# Nanobody design against an unannotated Actinomycetes protein

An asparagine just past the end of a short strand marked the site on the target, an unannotated protein (possibly one domain of it) from an Actinomycetes bacterium. The binder was a 126-residue nanobody. All structures and binding effects described here were computed, not measured in a laboratory.

Target sequence: MIDMDAPQVAMQRGKELSEKLRAVNGVVEVRGKGLLLAAELKPELDAKKIASQLLDQGLIVNGVTSHALRLAPPLTVSSAEIDEAISIIKQVVQ

Starting binder sequence: DVQLVESGGGLVQAGGSLRVSCAASGRTSGVKLMGWFRQAPGKEREFVAAISLSSGSTYYADSVKGRFTISRDSAKNTVYLQMNSLKPEDTAVYYCAAAEASEDFGLILLSKFGYWGQGTQVTVSS

Residues were numbered sequentially along each chain, not by an antibody scheme. The asparagine, target N62, initially formed hydrogen bonds with binder Y59 in CDR2 and the backbone of binder F105 in CDR3. CDR3 continued along the target's L59–V61 strand, between a proline-containing loop and a helix bearing E81 and E84. Each mutant was made from the running best and compared with it.

## 1. L109->R

According to the prediction, L109->R in CDR3 made the binder far worse at holding the target. The leucine had packed against target L59, E81 and E84, whereas the mutant had no reliable placement. Despite the nearby glutamates, this position probably needed a nonpolar side chain to cover L59.

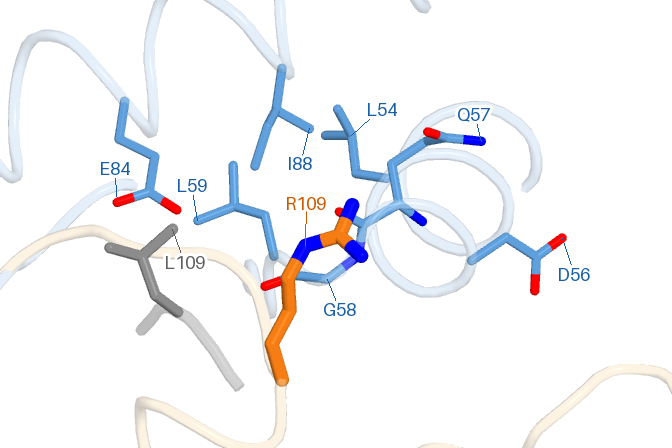
L109->R overlaid on the earlier pose near target L59, E84 and I88, with the old side chain gray, the new one orange and target residues blue. The close-ups each come from a single predicted structure, whose polar contacts are dashed; only those that persist from model to model count as bonds in the text.

## 2. D104->E

D104->E in CDR3 was expected to lower affinity for the target. The aspartate had only grazed target R70 and A72, yet lengthening it by one carbon left the binding mode uncertain. Such marginal contacts did not explain the loss.

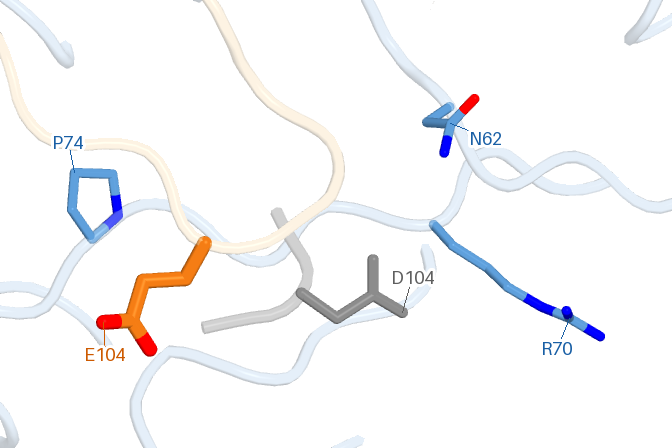
D104->E near target N62, R70 and P74.

## 3. I108->V/K112->R

With I108->V/K112->R in CDR3, predicted binding rose, and this mutant became the running best. V108 kept the backbone pairing with target I60 and added packing against P74. R112 preserved the lysine's salt bridge to target E81 while also packing on P74 and hydrogen-bonding to T76. Binder L107 gained a backbone bond to target A72.

Arginine's broad guanidinium group can serve several partners at once, which may have helped, but neither change was tested alone.

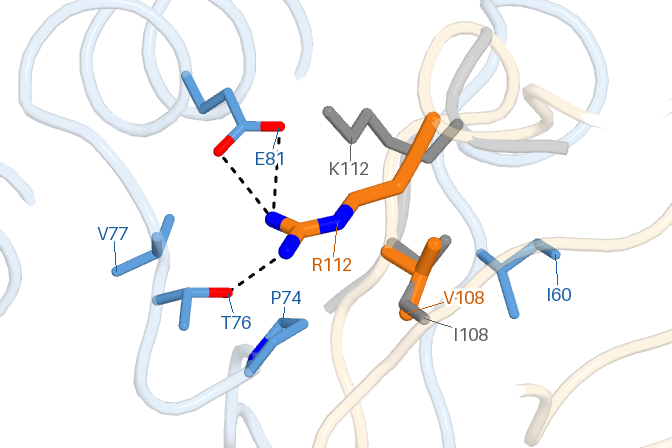
I108->V/K112->R with target I60, P74, T76 and E81.

## 4. D104->N

With D104->N, the computed affinity fell sharply. The aspartate had been in slight contact with target A72, and its neutral counterpart gave no dependable complex. Since glutamate had also fared poorly, both length and charge may have mattered, perhaps for the shape of CDR3.

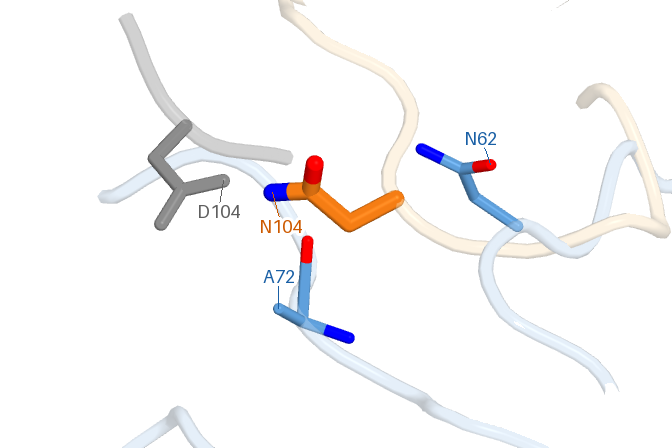
D104->N overlaid on the earlier pose near target N62 and A72.

## 5. L110->S/R112->W

When L110->S/R112->W was introduced into the running best, modelled binding was greatly weakened. No convincing pose remained. Serine removed a CDR3 leucine that had covered target L55, G58 and I60, while tryptophan could not reproduce the salt bridge to target E81. Either change could have been responsible.

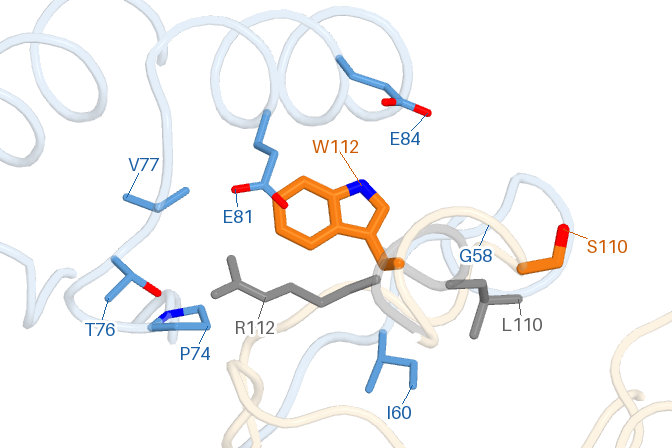
L110->S/R112->W overlaid on the earlier pose near target G58, I60, P74, T76 and E81.

## 6. S55->D

For binding to the target, S55->D in CDR2 was predicted to be beneficial, and it was carried forward. The serine had made no stable contact, whereas the aspartate hydrogen-bonded to target N62, whose amide is a natural donor for a carboxylate.

Binder L33 and F105 gained packing against target I60 and N62, respectively. Binder D62 lost its bond to target S52, and binder V108 its packing on P74, so the benefit may have involved more than the new bond.

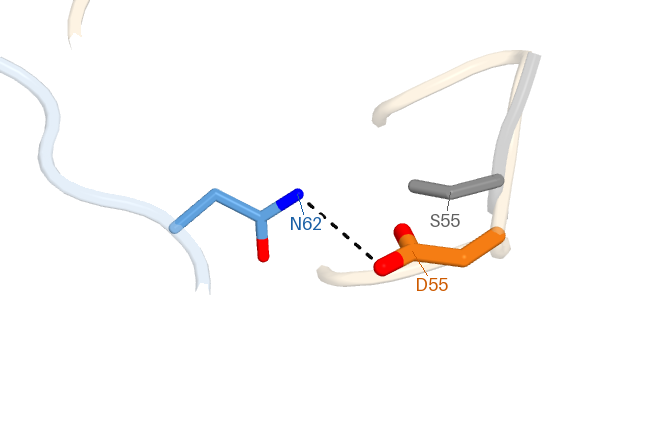
S55->D beside target N62.

## 7. S57->N

In the prediction, S57->N in CDR2 left the binder about as good at holding the target. Serine and asparagine each hydrogen-bonded to target N62, suggesting that either small polar group served. The running best kept serine.

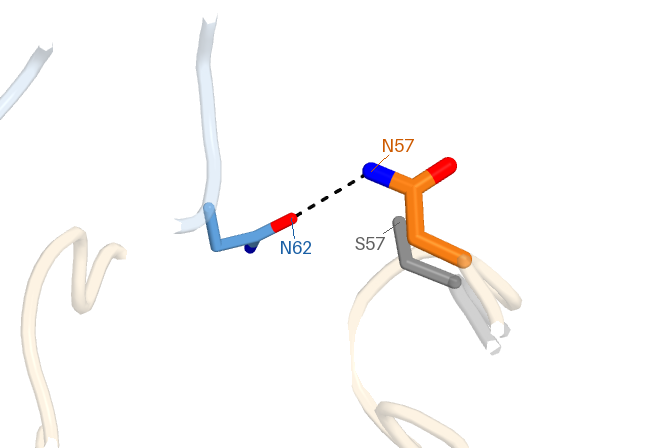
S57->N beside target N62.

## 8. S111->R

S111->R in CDR3 was expected to reduce affinity substantially. The serine had only brushed target E84, while the arginine packed against it and formed a salt bridge. Binder L107 also gained contact with target L17.

However, binder F105 lost its packing on target N62, binder G106 its backbone bond to N62, and binder L33 its contact with target I60. Accommodating the arginine may have pulled CDR3 out of position, at a cost the salt bridge could not repay.

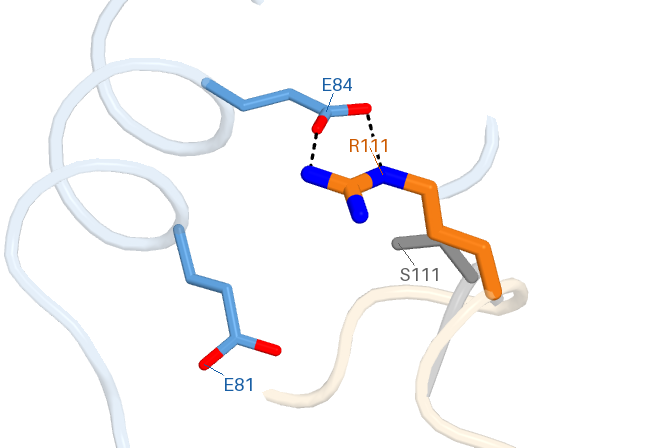
S111->R near target E81 and E84.

## 9. L110->I

With L110->I in place, predicted binding fell steeply. Isoleucine retained both the backbone bond to target G58 and the packing on G58 and I60. Elsewhere, binder V108 regained contact with target P74, and binder L33 lost contact with I60. These small shifts did not account for so large an effect, although branching next to the backbone may have fitted poorly here.

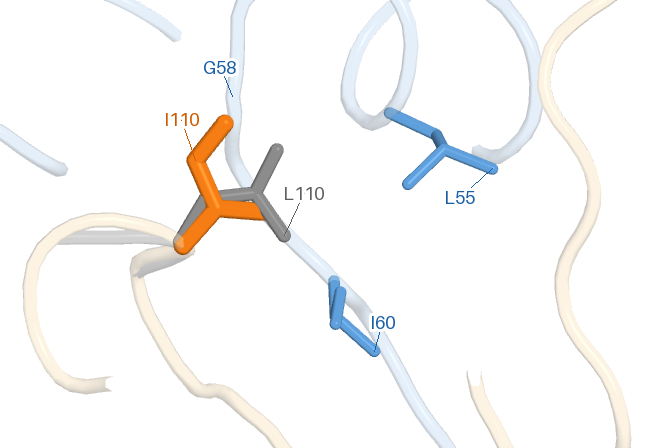
L110->I with target L55, G58 and I60.

## 10. L107->V

With L107->V in CDR3, the modelled affinity dropped markedly. Valine still touched target L59, L71 and P73, but the backbone bond to A72 disappeared. Binder L33, D55 and R112 also lost contacts with target I60, N62 and P74, respectively. The shorter side chain probably could not fill this hydrophobic pocket without displacing the loop.

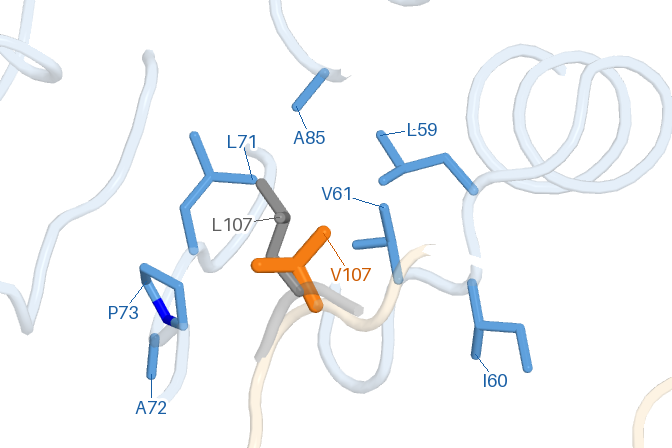
L107->V among target L59, V61, L71, A72, P73 and A85.

## 11. L33->A

Introducing L33->A into CDR1 of the running best severely weakened predicted binding. The leucine had rested against target I60, and with alanine the binder could not be placed with confidence. A methyl group was perhaps too small to cover I60 or to support the neighbouring binder loops.

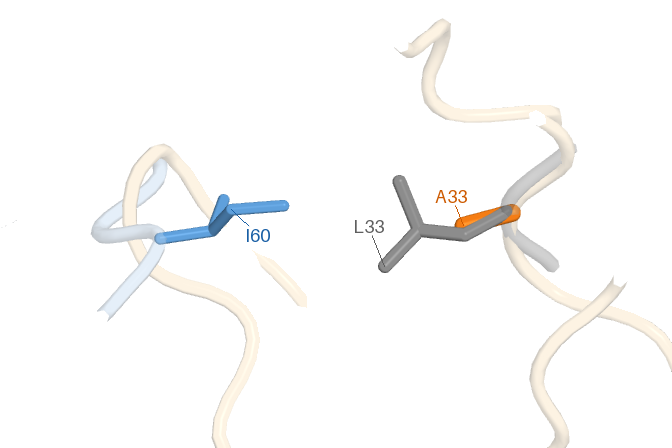
L33->A overlaid on the earlier pose near target I60.

## 12. E100->F

E100->F in CDR3 was computed to be strongly detrimental to binding. The glutamate had lightly touched target P74, and the phenylalanine found no lasting partner. Binder D62 recovered its bond to target S52, while binder L33 lost its packing on I60. The contacts offered little explanation for a loss of this size.

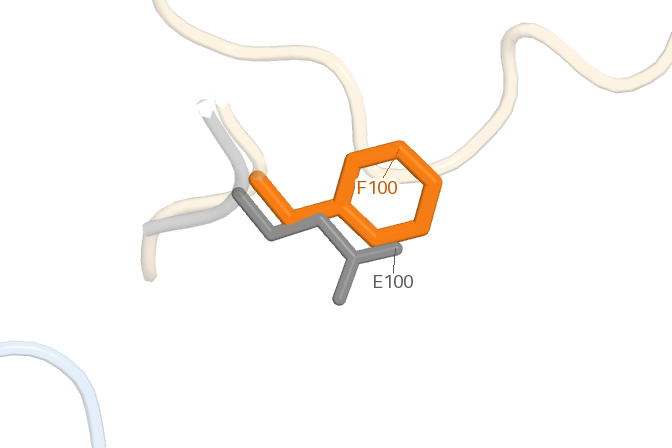
E100->F, with no target residue close enough to be drawn.

## 13. D55->L/R112->L

According to the prediction, D55->L/R112->L left the binder much less able to hold the target. The mutant had no well-defined pose. Leucines could supply neither the aspartate's hydrogen bond to target N62 nor the arginine's polar links to T76 and E81. The cost of each change could not be separated.

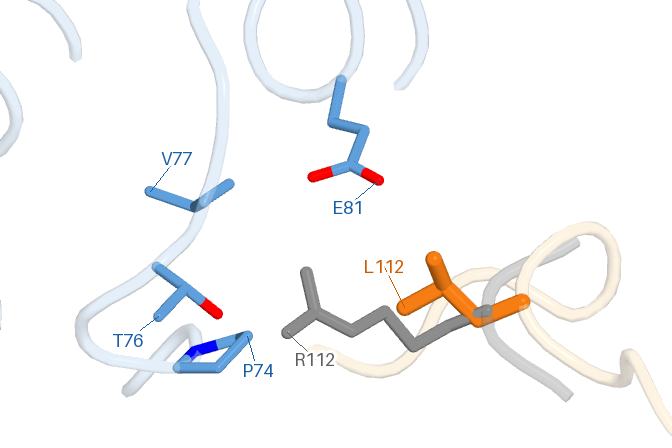
The R112->L change near target P74, T76, V77 and E81.

## 14. Y59->F/L110->A

Y59->F/L110->A was expected to lower affinity greatly. No trustworthy complex emerged. Binder Y59 had packed on target I60 and N62 and hydrogen-bonded to N62, a bond for which phenylalanine lacks the hydroxyl. Alanine removed most of the side chain that covered target G58 and I60. The result fitted a preference for leucine at binder position 110, but did not isolate either change.

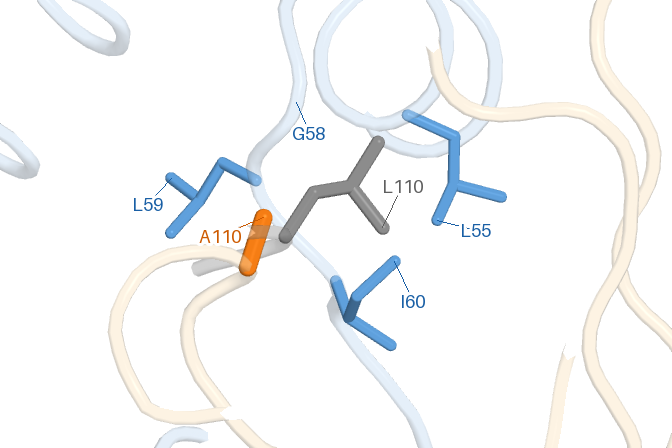
The L110->A change with target L55, G58, L59 and I60.

## 15. A101->V

With A101->V in CDR3, predicted binding rose, and the change joined the running best. Like alanine, valine made only glancing contact with target P74. Binder R112 gained a hydrogen bond to the backbone of target T76, while binder L33 lost its packing on I60 and binder D55 its bond to N62. The gain may have been indirect, with valine steadying CDR3 beside the proline-containing loop.

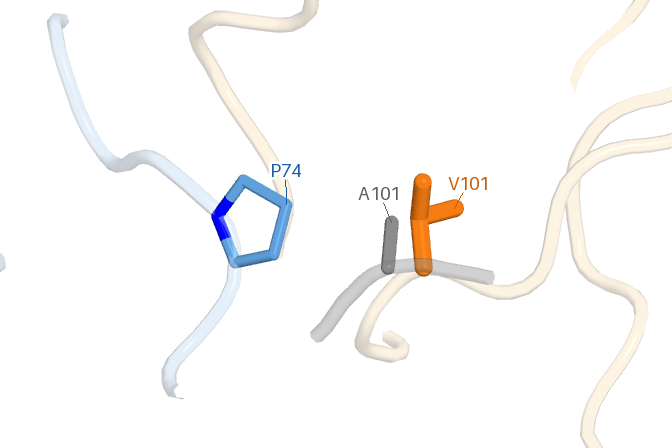
A101->V beside target P74.

## 16. L33->P

With L33->P, the computed affinity fell a long way. Although the leucine by then only skimmed target I60, the proline mutant had no reliable binding mode. Proline restricts the backbone and, like alanine, lacks leucine's reach, so L33 may have mattered mainly for the binder's own structure.

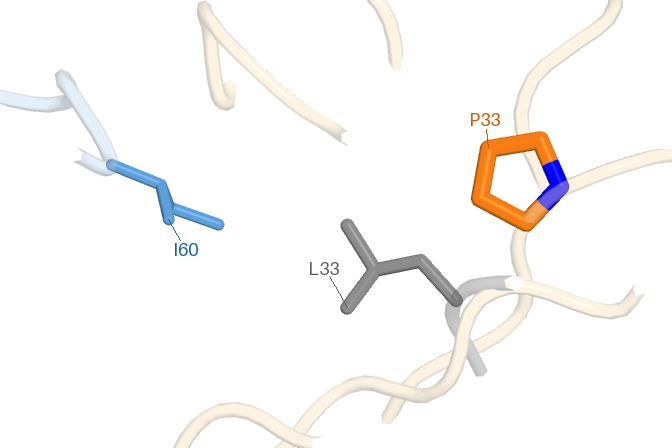
L33->P near target I60.

## 17. L33->K/D104->N

When L33->K/D104->N was introduced, modelled binding was greatly weakened. The pose was again uncertain. Lysine put a charge where leucine had lain near the nonpolar target I60, and asparagine replaced an aspartate whose backbone now bonded to target R70. D104->N alone had been very damaging in an earlier design, so the lysine's contribution was unknown.

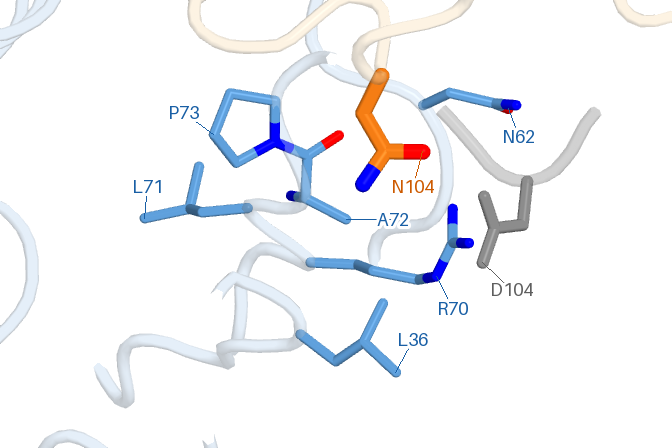
The D104->N change overlaid on the earlier pose near target N62, R70, L71 and A72.

## 18. F105->T

For binding to the target, F105->T in CDR3 was predicted to be beneficial, and it was retained. Phenylalanine had packed on target N62 and made backbone hydrogen bonds to N62 and R70. Threonine instead packed against target P73 and P74, while binder S102 gained packing on target L75 and a bond to its backbone. Removing the bulky ring apparently let CDR3 settle against the proline-containing loop.

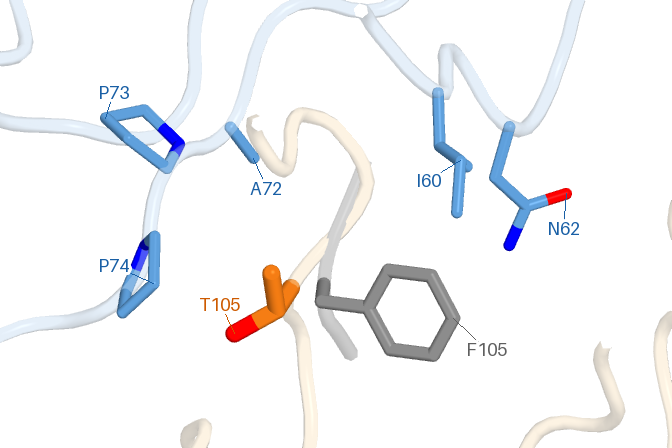
F105->T with target I60, N62, A72, P73 and P74.

## Best design and target preferences

The best design overall combined S55->D, A101->V, F105->T, I108->V and K112->R. It had a confidently modelled interface and was predicted to bind far better than the starting binder.

Final binder sequence: DVQLVESGGGLVQAGGSLRVSCAASGRTSGVKLMGWFRQAPGKEREFVAAISLSDGSTYYADSVKGRFTISRDSAKNTVYLQMNSLKPEDTAVYYCAAAEVSEDTGLVLLSRFGYWGQGTQVTVSS

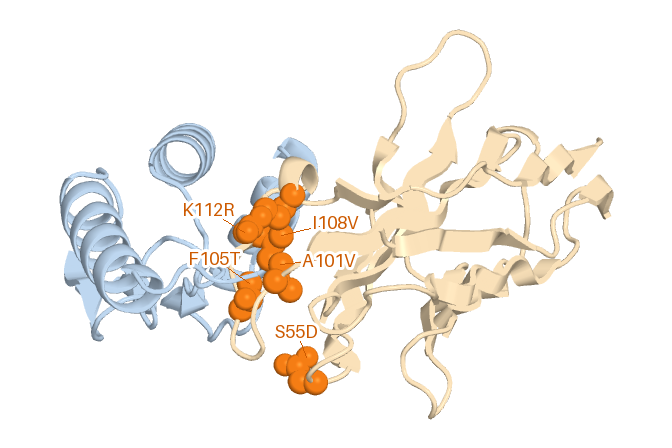
The final complex, with the target pale blue, the binder pale orange and side chains that differ from the start shown as orange spheres.

The predictions favored a CDR3 whose residues 106–110 made backbone bonds to target G58, I60, N62 and A72. Leucines suited binder position 107 in the L59/L71/P73 pocket, position 109 over L59 and position 110 over G58 and I60. Compact side chains, binder V101 and T105, suited the target's P73–P74 surface. Binder R112, adopted together with V108, linked target P74, T76 and E81.

Around target N62, the models favored polar groups: binder Y59 and either serine or asparagine at position 57. Aspartate was preferred at position 55, although its hydrogen bond did not persist. Binder L33, E100 and D104 were best preserved despite their sparse contacts.

The predictions argued against shortening or reshaping the interface leucines, adding an aromatic ring at binder position 100, and placing arginine at position 109 or 111 simply because target glutamates lay nearby.